# Mutating a minibinder against a bacterial nucleoside phosphorylase

The target was a bacterial pyrimidine/purine nucleoside phosphorylase.

Target sequence: MISSNTYFDGNVKSLGYQSATGASTLGVMEAGTYEFATDKHETMNVIEGTMTVLLPESSNWKTFKAGESYQIEANKTFQVKVAEQTSYLCQYK

Starting binder sequence: SLRELEEVMRRMYERYGLEGFDEAMRLVREGMRRGDKKLVFETLREAFRKVDDEEDKEEVVEVLREFAREYPEWRRVIELVINIVEPP

The predicted pose of the binder on its target:
Amino acid sequence: MISSNTYFDGNVKSLGYQSATGASTLGVMEAGTYEFATDKHETMNVIEGTMTVLLPESSNWKTFKAGESYQIEANKTFQVKVAEQTSYLCQYK
Amino acid sequence: SLRELEEVMRRMYERYGLEGFDEAMRLVREGMRRGDKKLVFETLREAFRKVDDEEDKEEVVEVLREFAREYPEWRRVIELVINIVEPP
């Protein structure tokens, strides 16, 4: 069953589903700064927009544009800043 | 409320065969009293990370959101716990 979820008072919304490679979420976030926690390894794919990301154990923010991706280990937290509505595909393993 | 959070934790401990509910609830109360955000986060994460039934997830997330409204100083911690139960 495809799931639909809302986070941060409606500022982030996603659809969860199962793909051939595992669980995935497809979502959109409003302009803002967010902190996320992981349980599984994640591959975050930026679809439209730009993410400025503070990865675990890093002191430097990195920017990822549409078509780029980054990975986050299981059991970590990370921060994401977006200047405008930004869409993504997150793959879990 | 804290009571509702305790009740849902108890149910998940029972349903998912987890041990140590009394200690976990003691740690949540102690962490809240001391303002220890890491302790509260880690305790709640362990309580809920194995929840995998969709109805159970809905129940847990509903209680967590209500708790965050009631205790705004804990909202950011609770949102991280919700991320564990239902990844964005």

Every structure and effect on binding described here was computed, so each is a plausible estimate and none is a measurement.

## Round 1: R76→A + L80→Y

The pair R76→A + L80→Y ranked far worse than the starting binder, which remained the working design. On the binder's fifth helix, R76 had formed a salt bridge with target E35, while L80 lay against the target strand at E35, F36 and A37. The variant had no reliable placement on the target. Tyrosine may have been too bulky for leucine's spot, but its effect could not be separated from the alanine's.

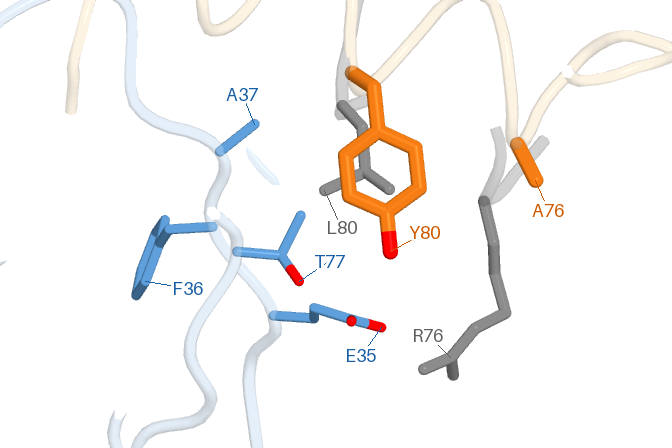
R76→A + L80→Y near target E35, F36, A37 and T77, with old side chains in gray, new ones in orange and target residues in blue. These views use one predicted model apiece and draw its polar contacts as dashes; the text follows the consensus of the predictions, so the two can differ.

## Round 2: P87→Y

With P87→Y alone, the design ranked much worse. In the binder's C-terminal tail, P87 had rested against target Y92 and made a backbone hydrogen bond to target Y7. No dependable complex emerged with tyrosine. Because its ring restricts the backbone, proline plausibly held the tail in shape for those contacts, and it was retained.

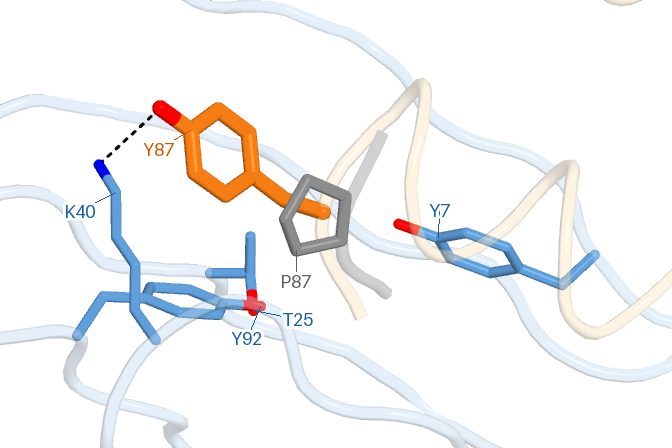
P87→Y beside target Y7, T25, K40 and Y92.

## Round 3: N83→E

N83→E ranked far worse and was dropped. Binder N83, on helix 5, had sat against target F36 and A37 and hydrogen-bonded to the A37 backbone. The variant's position was too uncertain to show new contacts. A likely difficulty was that glutamate brought a negative charge against largely nonpolar side chains, where shedding its water would be costly.

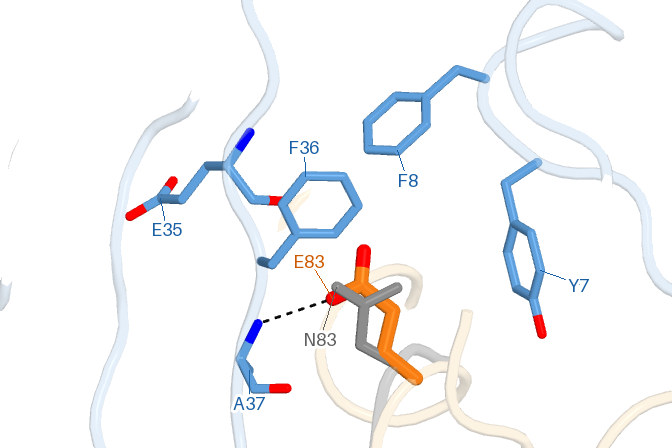
N83→E with target Y7, F8, E35, F36 and A37.

## Round 4: L80→H + I82→L

Combining L80→H + I82→L gave a much worse ranking, so neither was kept. Binder L80 had covered target E35 through A37, and binder I82 had touched target Y7. Afterward, no clear binding arrangement was predicted. Histidine made a hydrophobic contact more polar, while leucine only moved a side-chain branch, but either could have spoiled the fit.

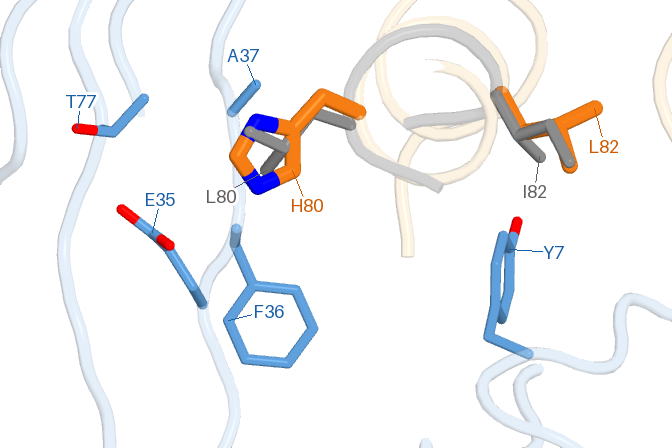
L80→H + I82→L among target Y7, E35, F36, A37 and T77.

## Round 5: P87→Y + P88→Y

P87→Y + P88→Y ranked far worse, and both prolines stayed. Besides P87's contacts with target Y7 and Y92, the binder's terminal P88 had nestled against target Y7 and F36, its backbone hydrogen-bonding to target S14, T25 and Y88. The variant could not be placed with confidence. Since P87→Y had already been damaging alone, this round said little about position 88.

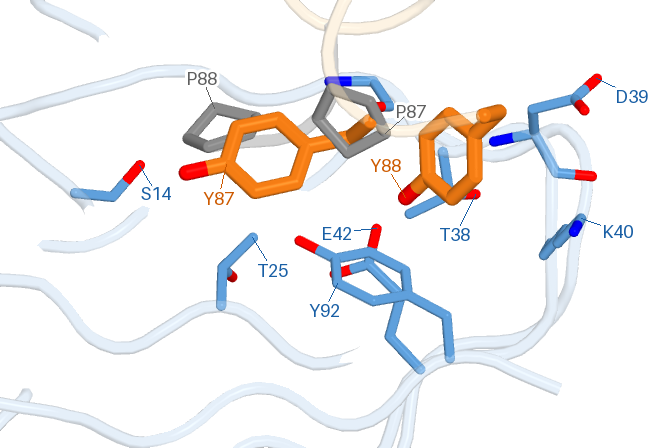
P87→Y + P88→Y laid onto the earlier design's pose, near target residues including S14, T25, A37 and Y92.

## Round 6: R45→L + P87→R

The variant carrying R45→L + P87→R ranked much worse and was set aside. Binder R45, on helix 3, had hydrogen-bonded to target N75, which a leucine side chain cannot do. Arginine at 87 replaced the compact ring beside target Y92 with a long, charged chain. The complex became uncertain, consistent with a need for P87, although the change at 45 may have contributed.

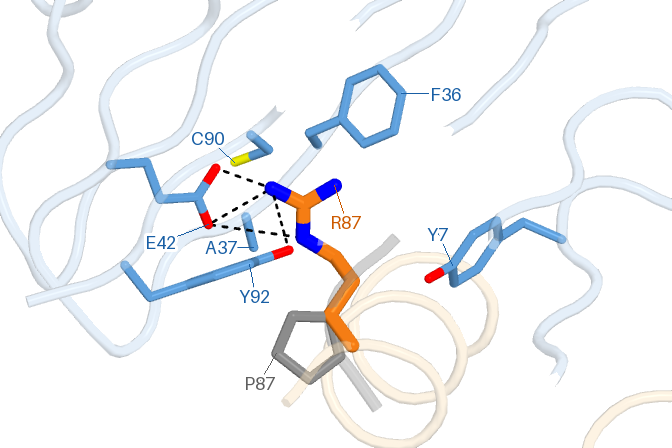
P87→R with target Y7, F36, A37, E42, C90 and Y92.

## Round 7: P88→H

On its own, P88→H ranked far worse, leaving the working design unchanged. The binder's last proline had fitted against the rings of target Y7 and F36, whereas histidine yielded no trustworthy arrangement. Backbone hydrogen bonds can in principle survive a mutation, but a larger, less constrained residue probably could not keep the chain end aligned with target S14, T25 and Y88.

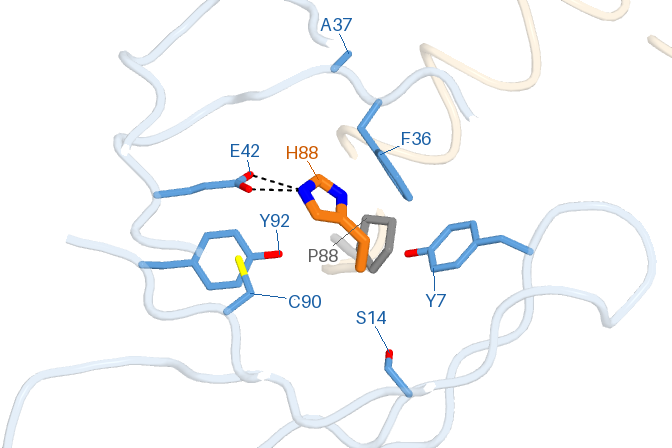
P88→H among target residues including Y7, S14, F36 and Y92.

## Round 8: N83→H

N83→H ranked far better and became the working design. Binder H83 preserved asparagine's contacts with target F36 and A37, including the hydrogen bond to the A37 backbone, and also reached target Y7 and F8. Its flat ring, usually uncharged yet able to hydrogen-bond, apparently suited these aromatic surroundings and bridged separate stretches of the target. Elsewhere, binder E86 lost its hydrogen bond to target N5, a loss the design evidently tolerated.

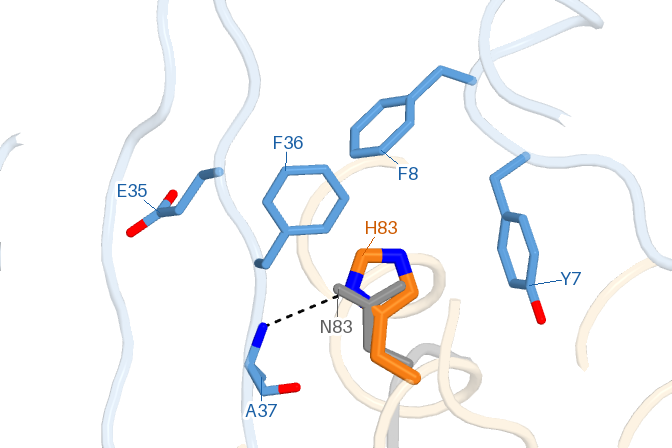
N83→H with target Y7, F8, E35, F36 and A37.

## Round 9: R49→L + E86→L

Adding R49→L + E86→L to the H83 design made it rank much worse, and both were discarded. Binder loop residue R49 had formed a salt bridge with target D39, while binder E86 touched target N5 and hydrogen-bonded through its backbone to target Y7. Leucine could not replace the charge pairing, which was one possible cause. Without a reliable complex or separate mutations, the blame stayed unassigned.

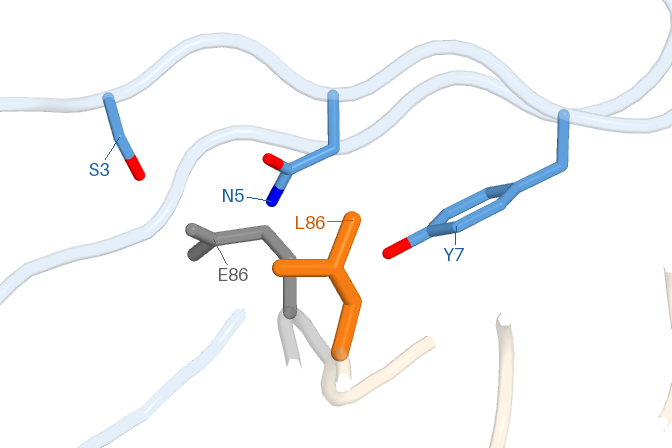
E86→L beside target S3, N5 and Y7.

## Round 10: R76→N + E86→D

R76→N + E86→D ranked far worse than the working design and was not adopted. Asparagine removed the binder's charge opposite target E35. Aspartate kept the negative charge at 86 but drew it closer to the stretch of binder backbone that had bonded to target Y7. The prediction gave no dependable contacts to show which change mattered.

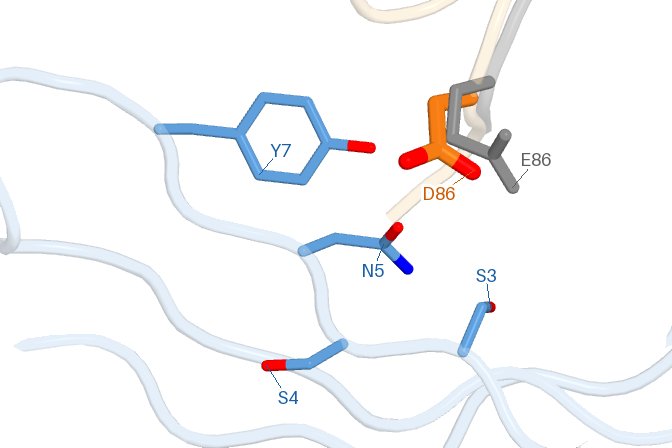
E86→D beside target S3, S4, N5 and Y7.

## Round 11: E79→F + L80→I

A much worse ranking followed E79→F + L80→I, so the working design stood. Binder E79 had leaned on target F8 and hydrogen-bonded to its backbone, a bond phenylalanine's side chain cannot make. Isoleucine branches nearer the backbone than leucine and may have fitted target E35 through A37 less well. The variant's placement was too doubtful to distinguish these explanations.

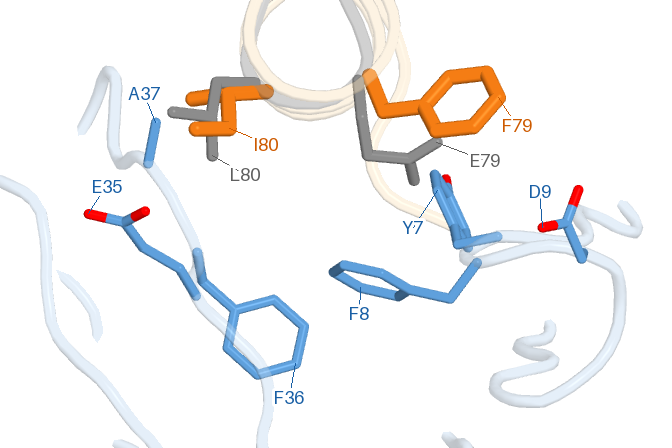
E79→F + L80→I laid onto the earlier design's pose, with target Y7, F8, D9, E35, F36 and A37.

## Round 12: R65→E + E79→G

R65→E + E79→G ranked far worse and went no further. Both binder side chains had hydrogen-bonded to the target's backbone, R65 from helix 4 to T6 and E79 from helix 5 to F8. No convincing complex remained. Reversing one charge and deleting the other side chain could have removed these bonds, and glycine may also have loosened the helix.

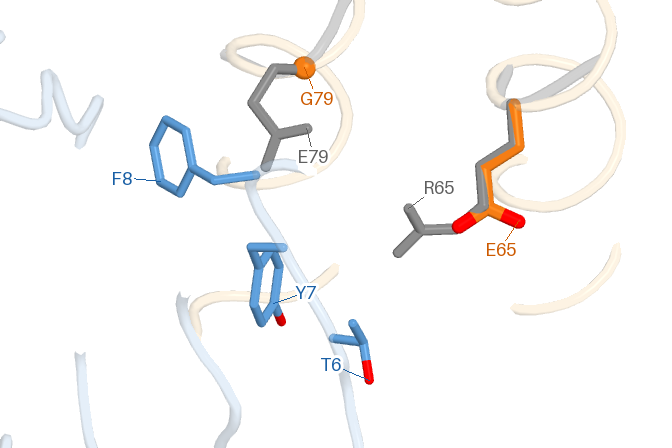
R65→E + E79→G laid onto the earlier design's pose, near target T6, Y7 and F8.

## Round 13: E55→R

After E55→R, the design ranked about the same, and the mutation was not carried forward. Neither glutamate nor arginine at this position on binder helix 4 made a consistent contact with the target. That probably explained why even a charge reversal mattered so little.

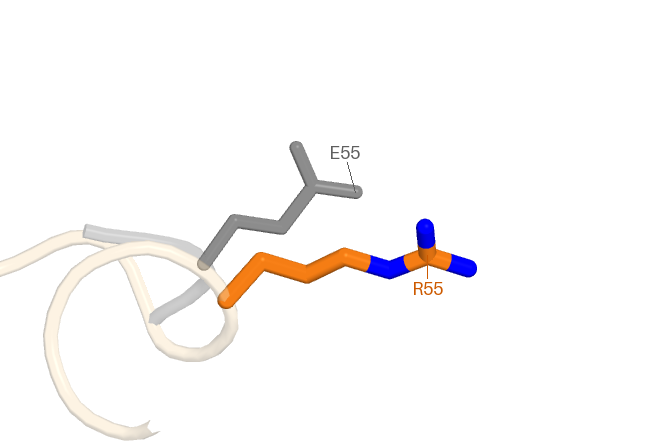
E55→R, with no target residue close enough to be drawn.

## Round 14: F41→L + L80→V

Together, F41→L + L80→V ranked much worse and were rejected. Binder F41 on helix 3 and L80 on helix 5 had converged on target A37. Both replacements were hydrophobic but smaller, and the variant lacked a well-defined position. Alanine projects very little, so shorter partners may have left a gap around it, though neither mutation was tested alone.

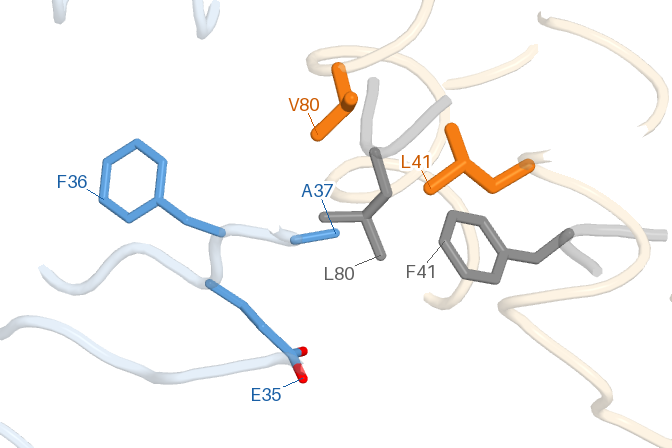
F41→L + L80→V opposite target E35, F36 and A37.

## Round 15: R45→P + H83→E

The design ranked far worse with R45→P + H83→E, and neither was retained. Binder R45 had only grazed target N75 in the working design, but proline could have distorted helix 3. Glutamate removed the histidine ring from target Y7, F8, F36 and A37. New contacts could not be trusted, though round 3 suggested that glutamate at 83 was enough to cause trouble.

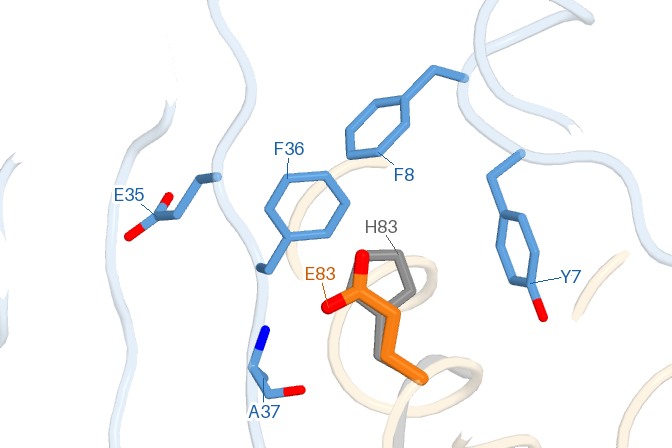
H83→E laid onto the earlier design's pose, with target Y7, F8, E35, F36 and A37.

## Round 16: R76→N + E86→M

R76→N + E86→M ranked better, and both joined H83 in the working design. Binder N76 gave up the salt bridge to target E35 and had no lasting target contact. Binder M86 kept the backbone hydrogen bond to target Y7 but no longer rested on target N5. These contacts did not explain the gain.

Round 10 differed only in having aspartate at 86, so methionine was clearly preferred to aspartate alongside N76. The salt bridge was dispensable here, but whether N76 itself helped remained unknown.

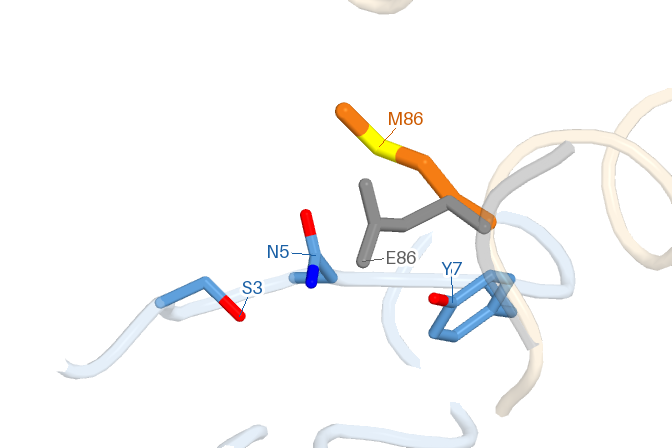
E86→M beside target S3, N5 and Y7.

## Round 17: L80→Q + H83→S

Against the updated working design, L80→Q + H83→S ranked far worse and was dropped. Binder L80 and H83, about a helical turn apart, had jointly covered target F36 and A37, with H83 extending to target Y7 and F8. The variant had no credible binding geometry. A polar glutamine and a small serine presumably could not reproduce that surface, though their shares of the loss were unclear.

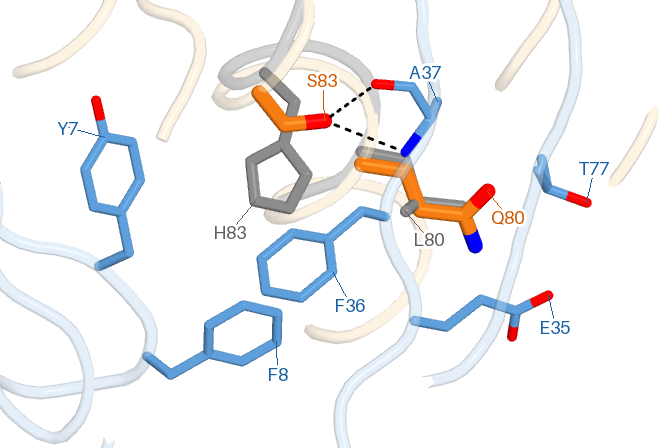
L80→Q + H83→S among target Y7, F8, E35, F36, A37 and T77.

## Round 18: I84→E

The single mutation I84→E ranked much worse, so isoleucine stayed. On binder helix 5, it had lain against target A37 and D39. With glutamate, the binder could not be reliably positioned. Losing a hydrophobic contact while placing a negative charge near target D39 offered a plausible explanation.

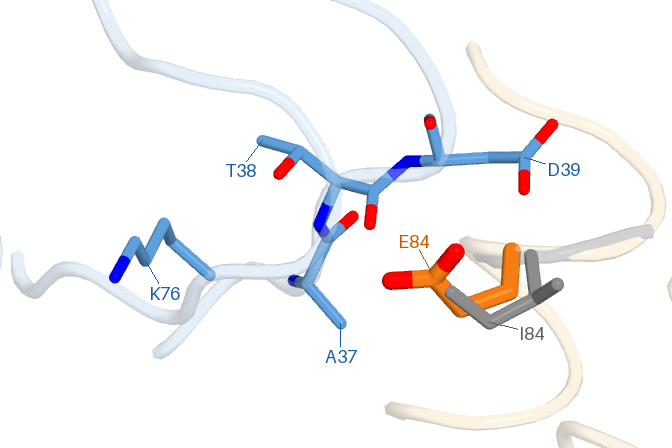
I84→E laid onto the earlier design's pose, near target A37, T38, D39 and K76.

## The final design and what the target wants

The best design carried R76→N + N83→H + E86→M. It ranked far better than the start and had a confidently predicted interface, which also included a salt bridge from the unmutated binder R75 to target D9.

Final binder sequence: SLRELEEVMRRMYERYGLEGFDEAMRLVREGMRRGDKKLVFETLREAFRKVDDEEDKEEVVEVLREFAREYPEWRNVIELVIHIVMPP

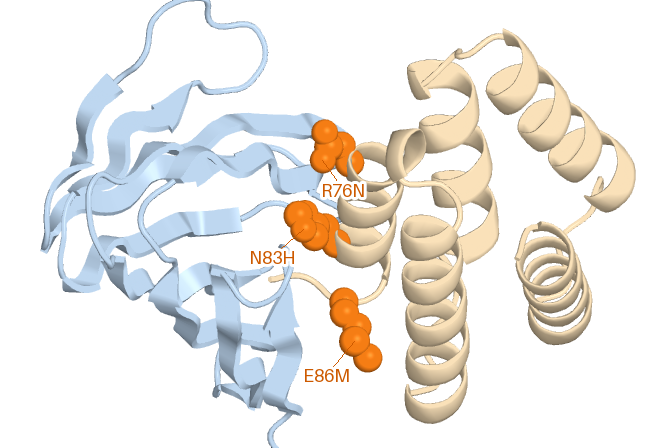
The whole final complex, with the target in pale blue, the binder in pale orange and side chains that differ from the start as orange spheres.

The predictions favored a binder whose fifth helix and tail fitted closely against target Y7, F8, F36 and A37. The clearest evidence came from single mutations: binder position 83 did best with histidine's hydrogen-bonding ring, 84 preferred hydrophobic isoleucine to glutamate, and 87 and 88 preferred proline to the larger residues tried.

Paired mutations gave less direct support for keeping binder L80 and F41 as hydrophobic partners of target A37, binder R49 opposite target D39, and binder R65 and E79 as hydrogen-bond partners for the target's backbone. Binder position 76 could do without its charge when 86 was methionine. On these predictions, the changes to avoid were glutamate at 83 or 84, aspartate at 86 alongside N76, bulky replacements for the terminal prolines and, more tentatively, altering the size, shape or polarity of L80.